How does a binder grip a site that is oily in some places and polar in others? On this DUF1579 domain-containing protein from Maritimibacter, strands rich in aromatic and aliphatic side chains meet loops that also carry amides and acids. A partner must cover the nonpolar surface without stranding polar groups away from water.

The binder is a nanobody, numbered sequentially along its chain rather than by an antibody scheme. All structures and binding effects described here come from computational prediction, not from laboratory measurement.

Target sequence: MTAPLTDHLGHYEGTGTWRDTTGTHHAYGVRLTLEARGEALGLSFRHVFHEEAGQPDVTLDLTLMPTAPGLLAFDLGGLPGRGHWDGATGVLAYQVPIPGNLVEATYLFDGGTARVAGSSEKNAAGHHIMWTETLTRA

Starting nanobody: QVQLQESGGGLVEAGGSLRLSCLGSGLISSLYEVGWFRQAPGKEREFVASIEGKSGATNYADSVKGRFTISRDNAKNTVYLQMSSLKPEDTAVYYCAGFRPPPYPVWGQGTQVTVSS

A model of the two together, with the target as the first chain:
Amino acid sequence: MTAPLTDHLGHYEGTGTWRDTTGTHHAYGVRLTLEARGEALGLSFRHVFHEEAGQPDVTLDLTLMPTAPGLLAFDLGGLPGRGHWDGATGVLAYQVPIPGNLVEATYLFDGGTARVAGSSEKNAAGHHIMWTETLTRA
Amino acid sequence: QVQLQESGGGLVEAGGSLRLSCLGSGLISSLYEVGWFRQAPGKEREFVASIEGKSGATNYADSVKGRFTISRDNAKNTVYLQMSSLKPEDTAVYYCAGFRPPPYPVWGQGTQVTVSS
């Protein structure tokens, strides 16, 4: 039994944390939208750092194009990204091959919630970034 | 919203020097990392050098180590790439990139560096 990703369209809000190997967890607010865009899907988010004065919001907007059953492609500023939707588990995962720093993110959609885990590969300075988020459909 | 703009590119003879600048419209010091990347025609964009926002730690691709120096001037909101001993294989469009956690890049528009033999 597989459910389509379109079962999870909507607006999500919640919180996340990020860290690297050198330091403290840093909290942020999250607003995320999964929406239909013709035959594609829009995945967009905004991360808000309320407790870090002068920190700009982080925003991302991806148009996920189906390329085969469960497979998605997108472009991020000229970088080819790839994704996979597994309707049996409710998992969306994607990769962006930033030169020298592959970024991966995984979204688990379950019953009006979304949980996110992401990481980057070790950058050229030997550090990597990890983040997790817990979101609820509003 | 941080925006990045590169300048300082141009035509230079092999063995020459150039300094590239990356000016931010928002606080560059708020970025986790600022880096320089380059892309030659028909090739993938590759890492050149980076500087961490918090620690100031630097890193370099092996191909430029010892010839290029990355630095930051927070008062001018600018990151620099000093390039020396330039070779024809350094010819590329050079891009400044800023990273925020999660580490998705914000790219500048690029500046052309051409090294003639």
């Amino acid at each position: 039994m597989t459910a389509p990703l379109t079962d999870h369209l909507g607006h999500y809000e919640g919180t996340g944390t990020w860290r690297d190997t050198t330091g403290t967890h840093h909290a942020y607010g999250v607003r995320l939208t999964l929406e239909a865009r013709g035959e594609a899907l829009g995945l967009s988010f905004r991360h808000v750092f309320h407790e870090e004065a002068g920190q700009p919001d982080v925003t991302l907007d991806l148009t996920l194009m189906p390329t085969a059953p469960g497979l998605l492609a997108f472009d991020l500023g000229g970088l080819p990204g790839r994704g996979h939707w597994d309707g049996a588990t409710g998992v969306l995962a994607y990769q962006v091959p930033i030169p020298g720093n592959l970024v991966e993110a995984t979204y688990l959609f379950d019953g009006g919630t979304a949980r996110v885990a992401g990481s980057s590969e070790k950058n050229a300075a030997g550090h990597h970034i990890m983040w997790t988020e817990t979101l609820t459909r509003a | 919203q941080v925006q990045l703009q590169e300048s300082g590119g141009g035509l230079v003879e092999a063995g020459g020097s150039l300094r590239l600048s990356c000016l931010g419209s928002g606080l560059i010091s708020s970025l986790y990392e600022v880096g320089w990347f380059r892309q030659a025609p028909g090739k993938e964009r590759e890492f050149v050098a980076s500087i961490e926002g918090k620690s100031g730690a630097t890193n370099y691709a092996d191909s430029v180590k010892g010839r290029f120096t990355i630095s930051r001037d927070n008062a001018k909101n600018t990151v620099y790439l000093q390039m020396s001993s330039l070779k024809p294989e350094d010819t590329a469009v050079y891009y400044c990139a800023g990273f925020r956690p999660p580490p998705y890049p914000v790219w500048g528009q690029g500046t052309q560096v051409t090294v003639s033999s």

Each trial alters the reference, meaning the best design so far, and is compared with it.

## Trial 1: P101A and Y104R

What happens when the binder's CDR3 loop takes P101A and Y104R? The design ranks lower. In the reference, P101 rests on target W18 and I129, while Y104 sits among target F45, L60, V103 and W131 and hydrogen-bonds to Y94. The variant cannot be placed reliably, but a smaller side chain and a charge in oily surroundings are both plausible costs.

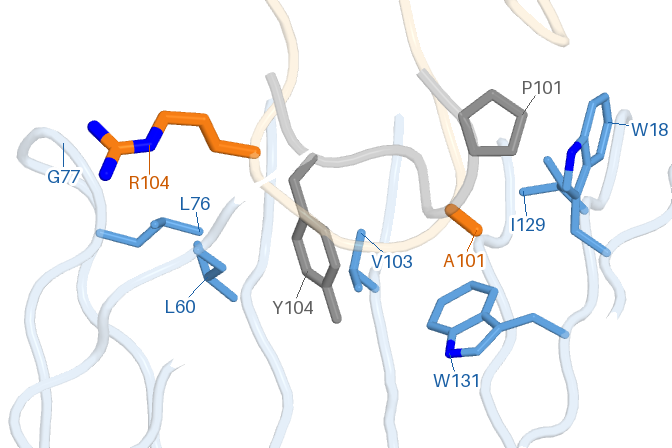
Y104R and P101A are shown with old side chains in gray, new ones in orange, and target residues, including W18, L60 and W131, in blue. These views use one predicted model apiece and draw its polar contacts as dashes; the text goes by what most predictions agree on, which may be fewer bonds.

## Trial 2: R100N and P105N

Can CDR3 use two asparagines, R100N and P105N? The pair is predicted to impair binding severely. Binder R100 lies along target F49, Q55 and V58, hydrogen-bonding to Q55 and the P56 backbone, and binder P105 touches target I98. No dependable pose emerges for the variant. Asparagine may lack both arginine's reach and proline's rigidity.

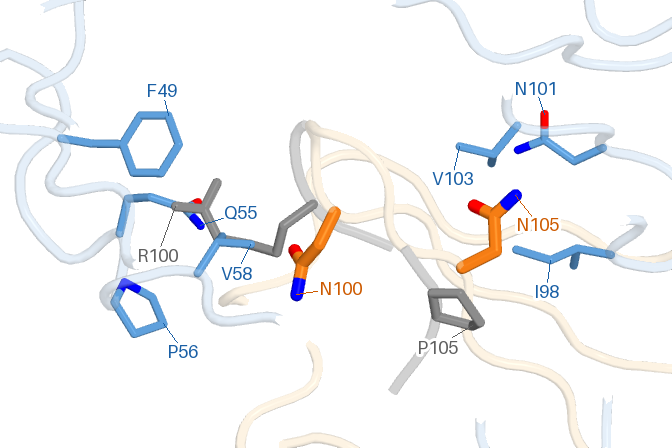
R100N and P105N appear with target F49, Q55, V58 and I98.

## Trial 3: P102F

How does a larger ring in CDR3, P102F, fare? It ranks lower, so the starting design remains the reference. The proline fits against target H47 and W131, whereas the variant's placement is uncertain. Aromatic neighbors could suit phenylalanine in principle, so the trouble may be limited room or altered loop shape.

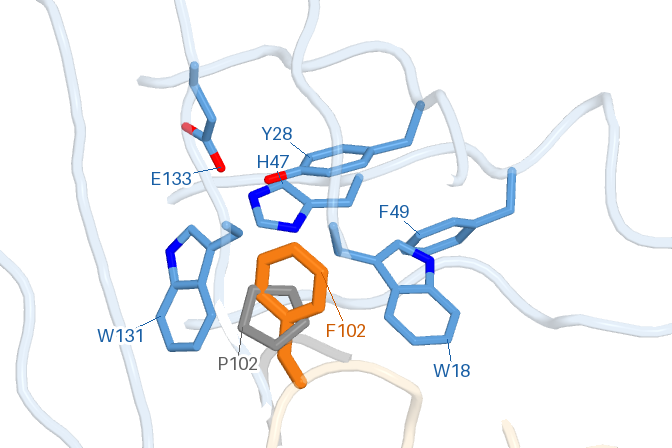
P102F is drawn among target W18, Y28, H47, F49 and W131.

## Trial 4: F99Y

Does one added hydroxyl in CDR3, F99Y, matter? It is predicted to improve binding and is carried forward. The ring keeps its contact with target I98, adds N101 and I129, and hydrogen-bonds to N101. Tyrosine probably suits this spot because it serves oily and polar neighbors at once. Elsewhere, binder Y104 loses its bond to target Y94.

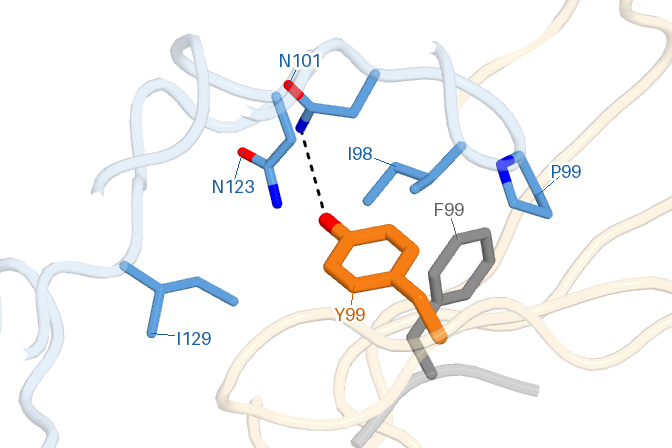
F99Y is shown beside target I98, N101 and I129.

## Trial 5: L27K and P101W

What comes of pairing L27K in CDR1 with P101W in CDR3? The variant ranks far lower. Binder L27 touches target G54 in the reference, and P101 meets target W18 and I129. The new contacts cannot be read with confidence. Tryptophan may crowd the site or reshape the loop, though the lysine could share the blame.

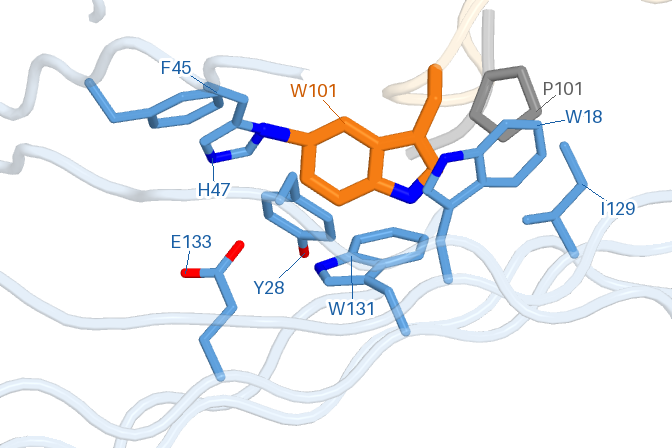
P101W appears with target W18, I129 and W131.

## Trial 6: E33Q and E52D

What do the conservative substitutions E33Q in CDR1 and E52D in CDR2 do? Together they are predicted to impair binding. Binder E52 hydrogen-bonds to target N123 and H127, but the shorter aspartate keeps only the bond to N123. Position 33 merely grazes the target either way, so lost reach at 52 is a reasonable, unproven explanation.

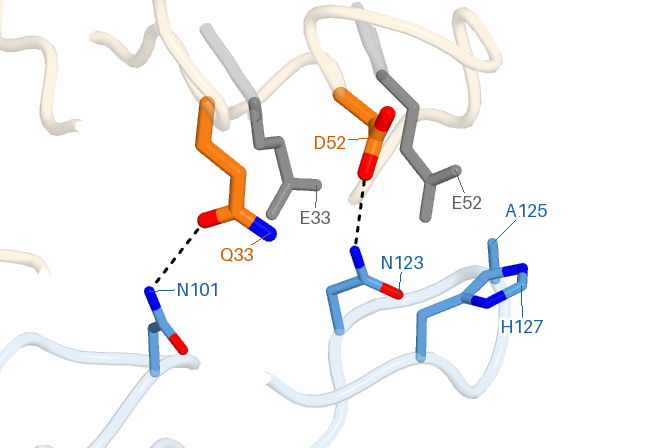
E52D and E33Q are drawn near target N101, N123 and H127.

## Trial 7: S30N and Y104H

Where do S30N in CDR1 and Y104H in CDR3 leave the design? It ranks higher and becomes the reference. Serine hardly reaches target Q55, whereas asparagine lies against it and forms a hydrogen bond. Histidine retains tyrosine's contacts with target V58 and L60 but gives up F45 and a bond to H47. Binder K54 also gains a bond to target T22. The new polar contacts may outweigh the losses, but neither substitution can be credited alone.

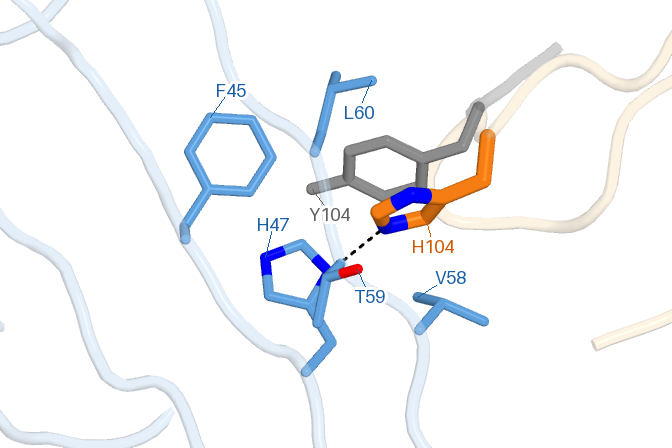
Y104H is shown with target F45, H47, V58 and L60.

## Trial 8: G53I and P105I

What is the effect of two isoleucines, G53I in CDR2 and P105I in CDR3? They are predicted to impair binding greatly. Binder G53 has no stable target contact, while P105 nestles against target L76, I98 and P99. The variant yields no trustworthy pose. Glycine and proline both have unusual backbone preferences, so either replacement could distort its loop.

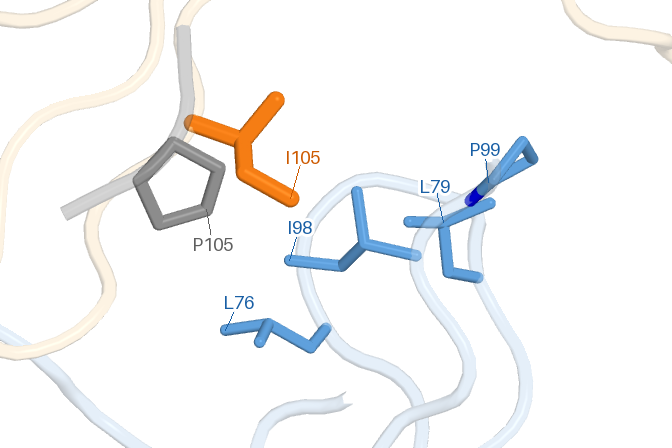
P105I appears beside target L76, L79, I98 and P99.

## Trial 9: N30G and Y32W

How does CDR1 respond to N30G and Y32W? The design ranks lower. Glycine forfeits the hydrogen bond to target Q55. Tryptophan keeps tyrosine's contacts with target D20 and I129 and adds H127 and H128, but loses the bond to D20. Touching more surface apparently fails to repay these lost bonds.

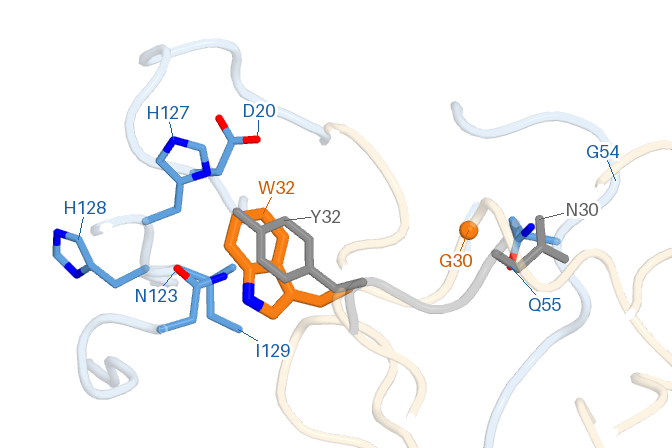
Y32W and N30G are drawn with target D20, Q55, H127 and I129.

## Trial 10: G53I

What does G53I do by itself? It is predicted to impair binding. Neither residue at this CDR2 position holds a target contact, so the effect seems indirect: neighboring binder E52 loses target H127, and K54 loses its bond to target T22. The drop is milder than in trial 8, suggesting that P105I adds harm there.

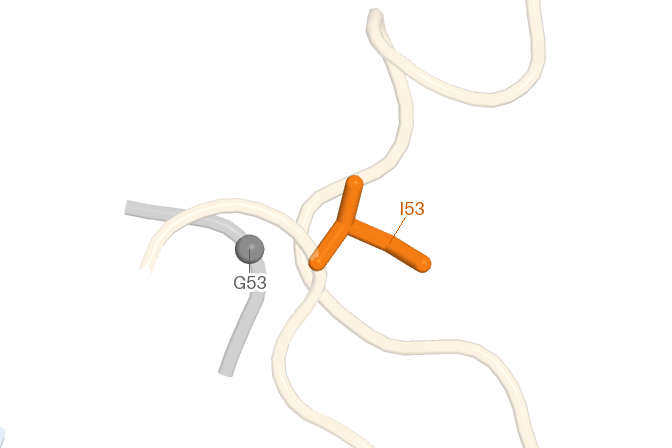
G53I is shown with no target residue close enough to draw.

## Trial 11: T58L and R100I

Do the nonpolar substitutions T58L in CDR2 and R100I in CDR3 suit the site? The pair ranks lower. In the current reference, binder R100 leans on target F49, forms a salt bridge with target E52 and hydrogen-bonds to Q55. Isoleucine touches only target V58. Binder position 58 has little contact to lose, so the missing arginine is the likelier cause.

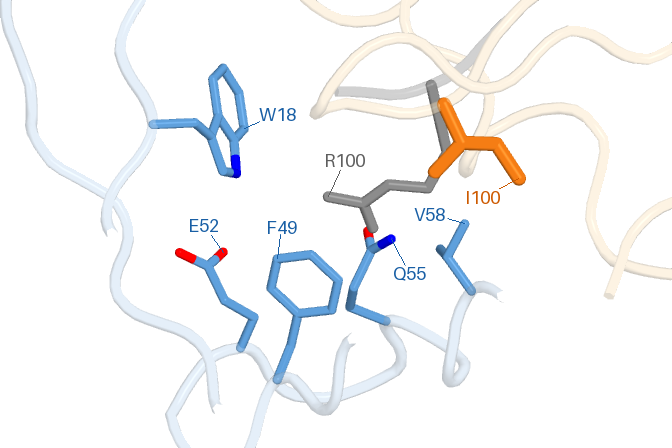
R100I appears among target F49, E52, Q55 and V58.

## Trial 12: A97M and G98F

What follows from adding bulk at the base of CDR3 with A97M and G98F? The pair is predicted to improve binding, and both join the reference. Methionine contacts target I98 where alanine meets P99, while phenylalanine finds no lasting partner on the target. Elsewhere, binder E33 gains a hydrogen bond to the target A124 backbone and R45 reaches target L79, but binder E52 loses its bonds to N123 and H127. These mixed changes do not clearly explain the gain.

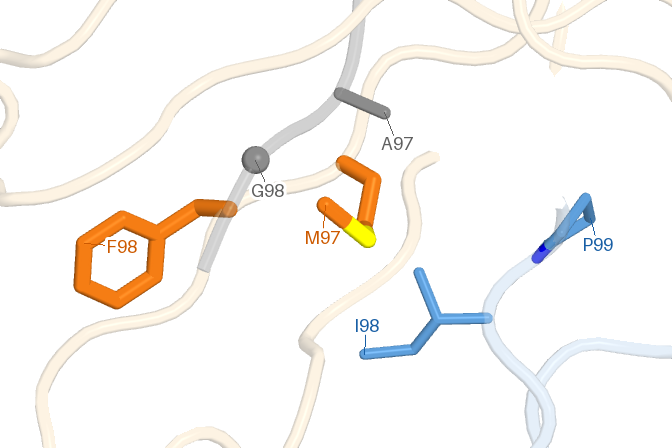
A97M and G98F are drawn with target I98 and P99.

## Trial 13: Y32W and E52D

How do Y32W in CDR1 and E52D in CDR2 behave together in this background? The design ranks far lower. Binder Y32 now rests on target W18 and hydrogen-bonds to target E52, and tryptophan loses both, only brushing Q55. Binder position 52 touches target A125 with either acid. The contacts point toward position 32, without isolating it.

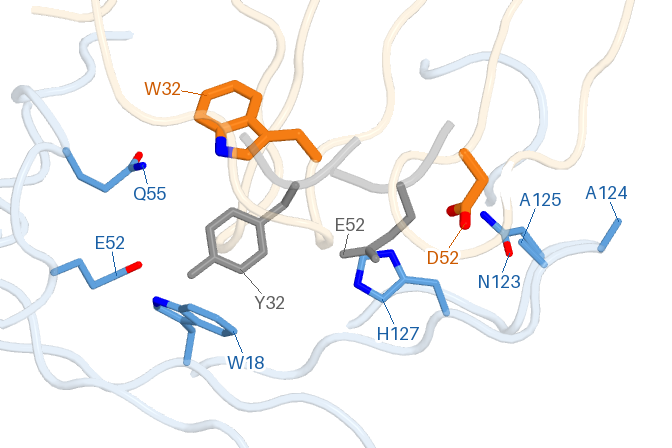
Y32W and E52D are shown with target W18, E52, Q55 and A125.

## Trial 14: S50Q and P103A

What if CDR2 takes S50Q while CDR3 takes P103A? The combination is predicted to impair binding sharply. Glutamine makes fuller contact with target A124 than serine does. Alanine, however, gives up proline's seat against target V103, I129 and W131 and just skims H47 and V58. Losing that nonpolar fit probably outweighs the added contact.

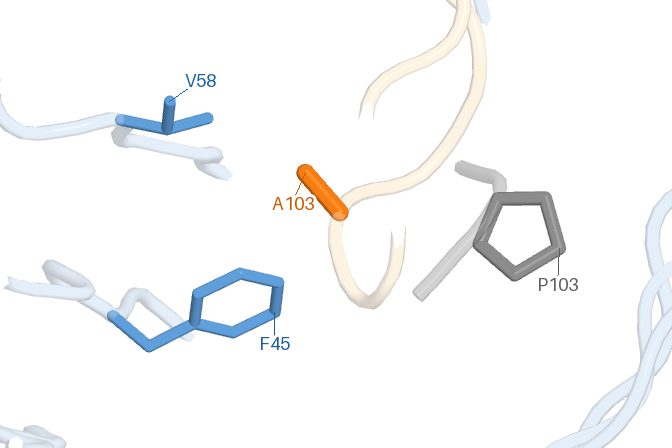
P103A appears near target F45 and V58, with the old binder laid onto the new pose.

## Trial 15: N30S and Y99F

What happens on restoring two starting residues, N30S in CDR1 and Y99F in CDR3? The variant ranks lower, and the reference stands. Serine loses asparagine's contact and backbone hydrogen bond with target Q55. Phenylalanine cannot hydrogen-bond to target N101 and touches I129 instead of I98. This agrees with trial 4, although both reversions may contribute.

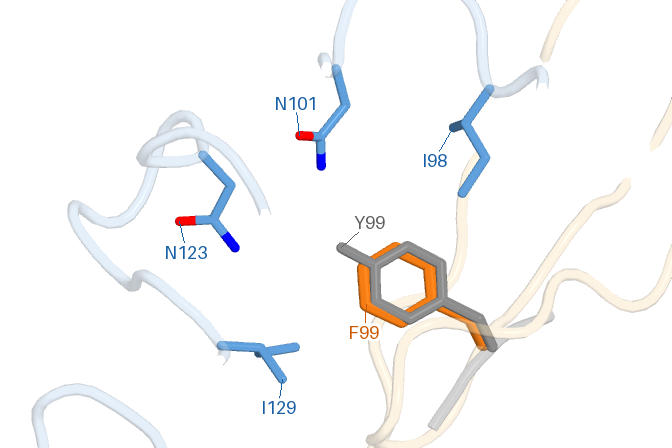
Y99F is drawn beside target I98, N101 and I129.

## What this target wants

The best design comes from trial 12. It carries S30N, A97M, G98F, F99Y and Y104H, ranks far higher than the start, and has a confidently predicted interface.

Final nanobody: QVQLQESGGGLVEAGGSLRLSCLGSGLISNLYEVGWFRQAPGKEREFVASIEGKSGATNYADSVKGRFTISRDNAKNTVYLQMSSLKPEDTAVYYCMFYRPPPHPVWGQGTQVTVSS

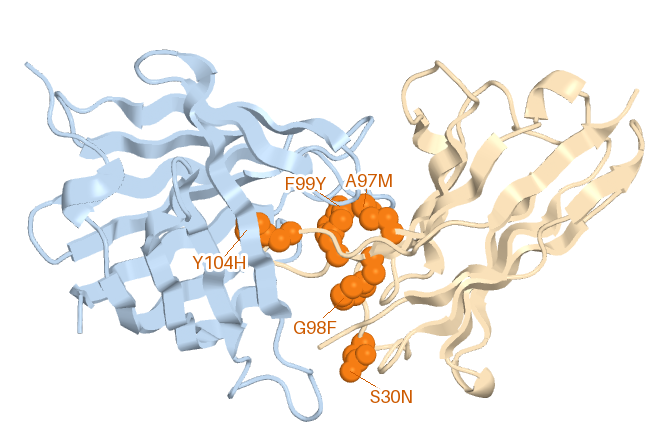
The whole final complex shows the target in pale blue and the binder in pale orange, with side chains that differ from the start as orange spheres.

The predictions favor a proline-rich CDR3 laid across the target's nonpolar surface. Binder P101 meets target W18 and I129; P102 meets Y28, H47, F49 and W131; P103 meets V103, I129 and W131; and P105 meets L76, V96 and I98. Compact, rigid side chains seem best here, since every design replacing one ranks lower, though only P102 is tested alone. At binder position 104, a ring is accommodated, with histidine finally lying against target F45 and L60.

Around this core, the predictions favor polar groups that reach a partner. The clearest case is binder Y99, bonding to target N101. Paired substitutions also support binder R100 for target E52 and Q55, binder N30 for target Q55, and binder Y32 for target W18 and E52. Binder M97 and F98 are favored as a pair, while framework F37, R45 and W107 cover the area around target P99.

The predictions argue against replacing the CDR3 prolines or putting isoleucine at binder position 53. With less certainty, because the substitutions come in pairs, they also disfavor removing R100 or placing arginine at 104, tryptophan at 32 or aspartate at 52 of the binder.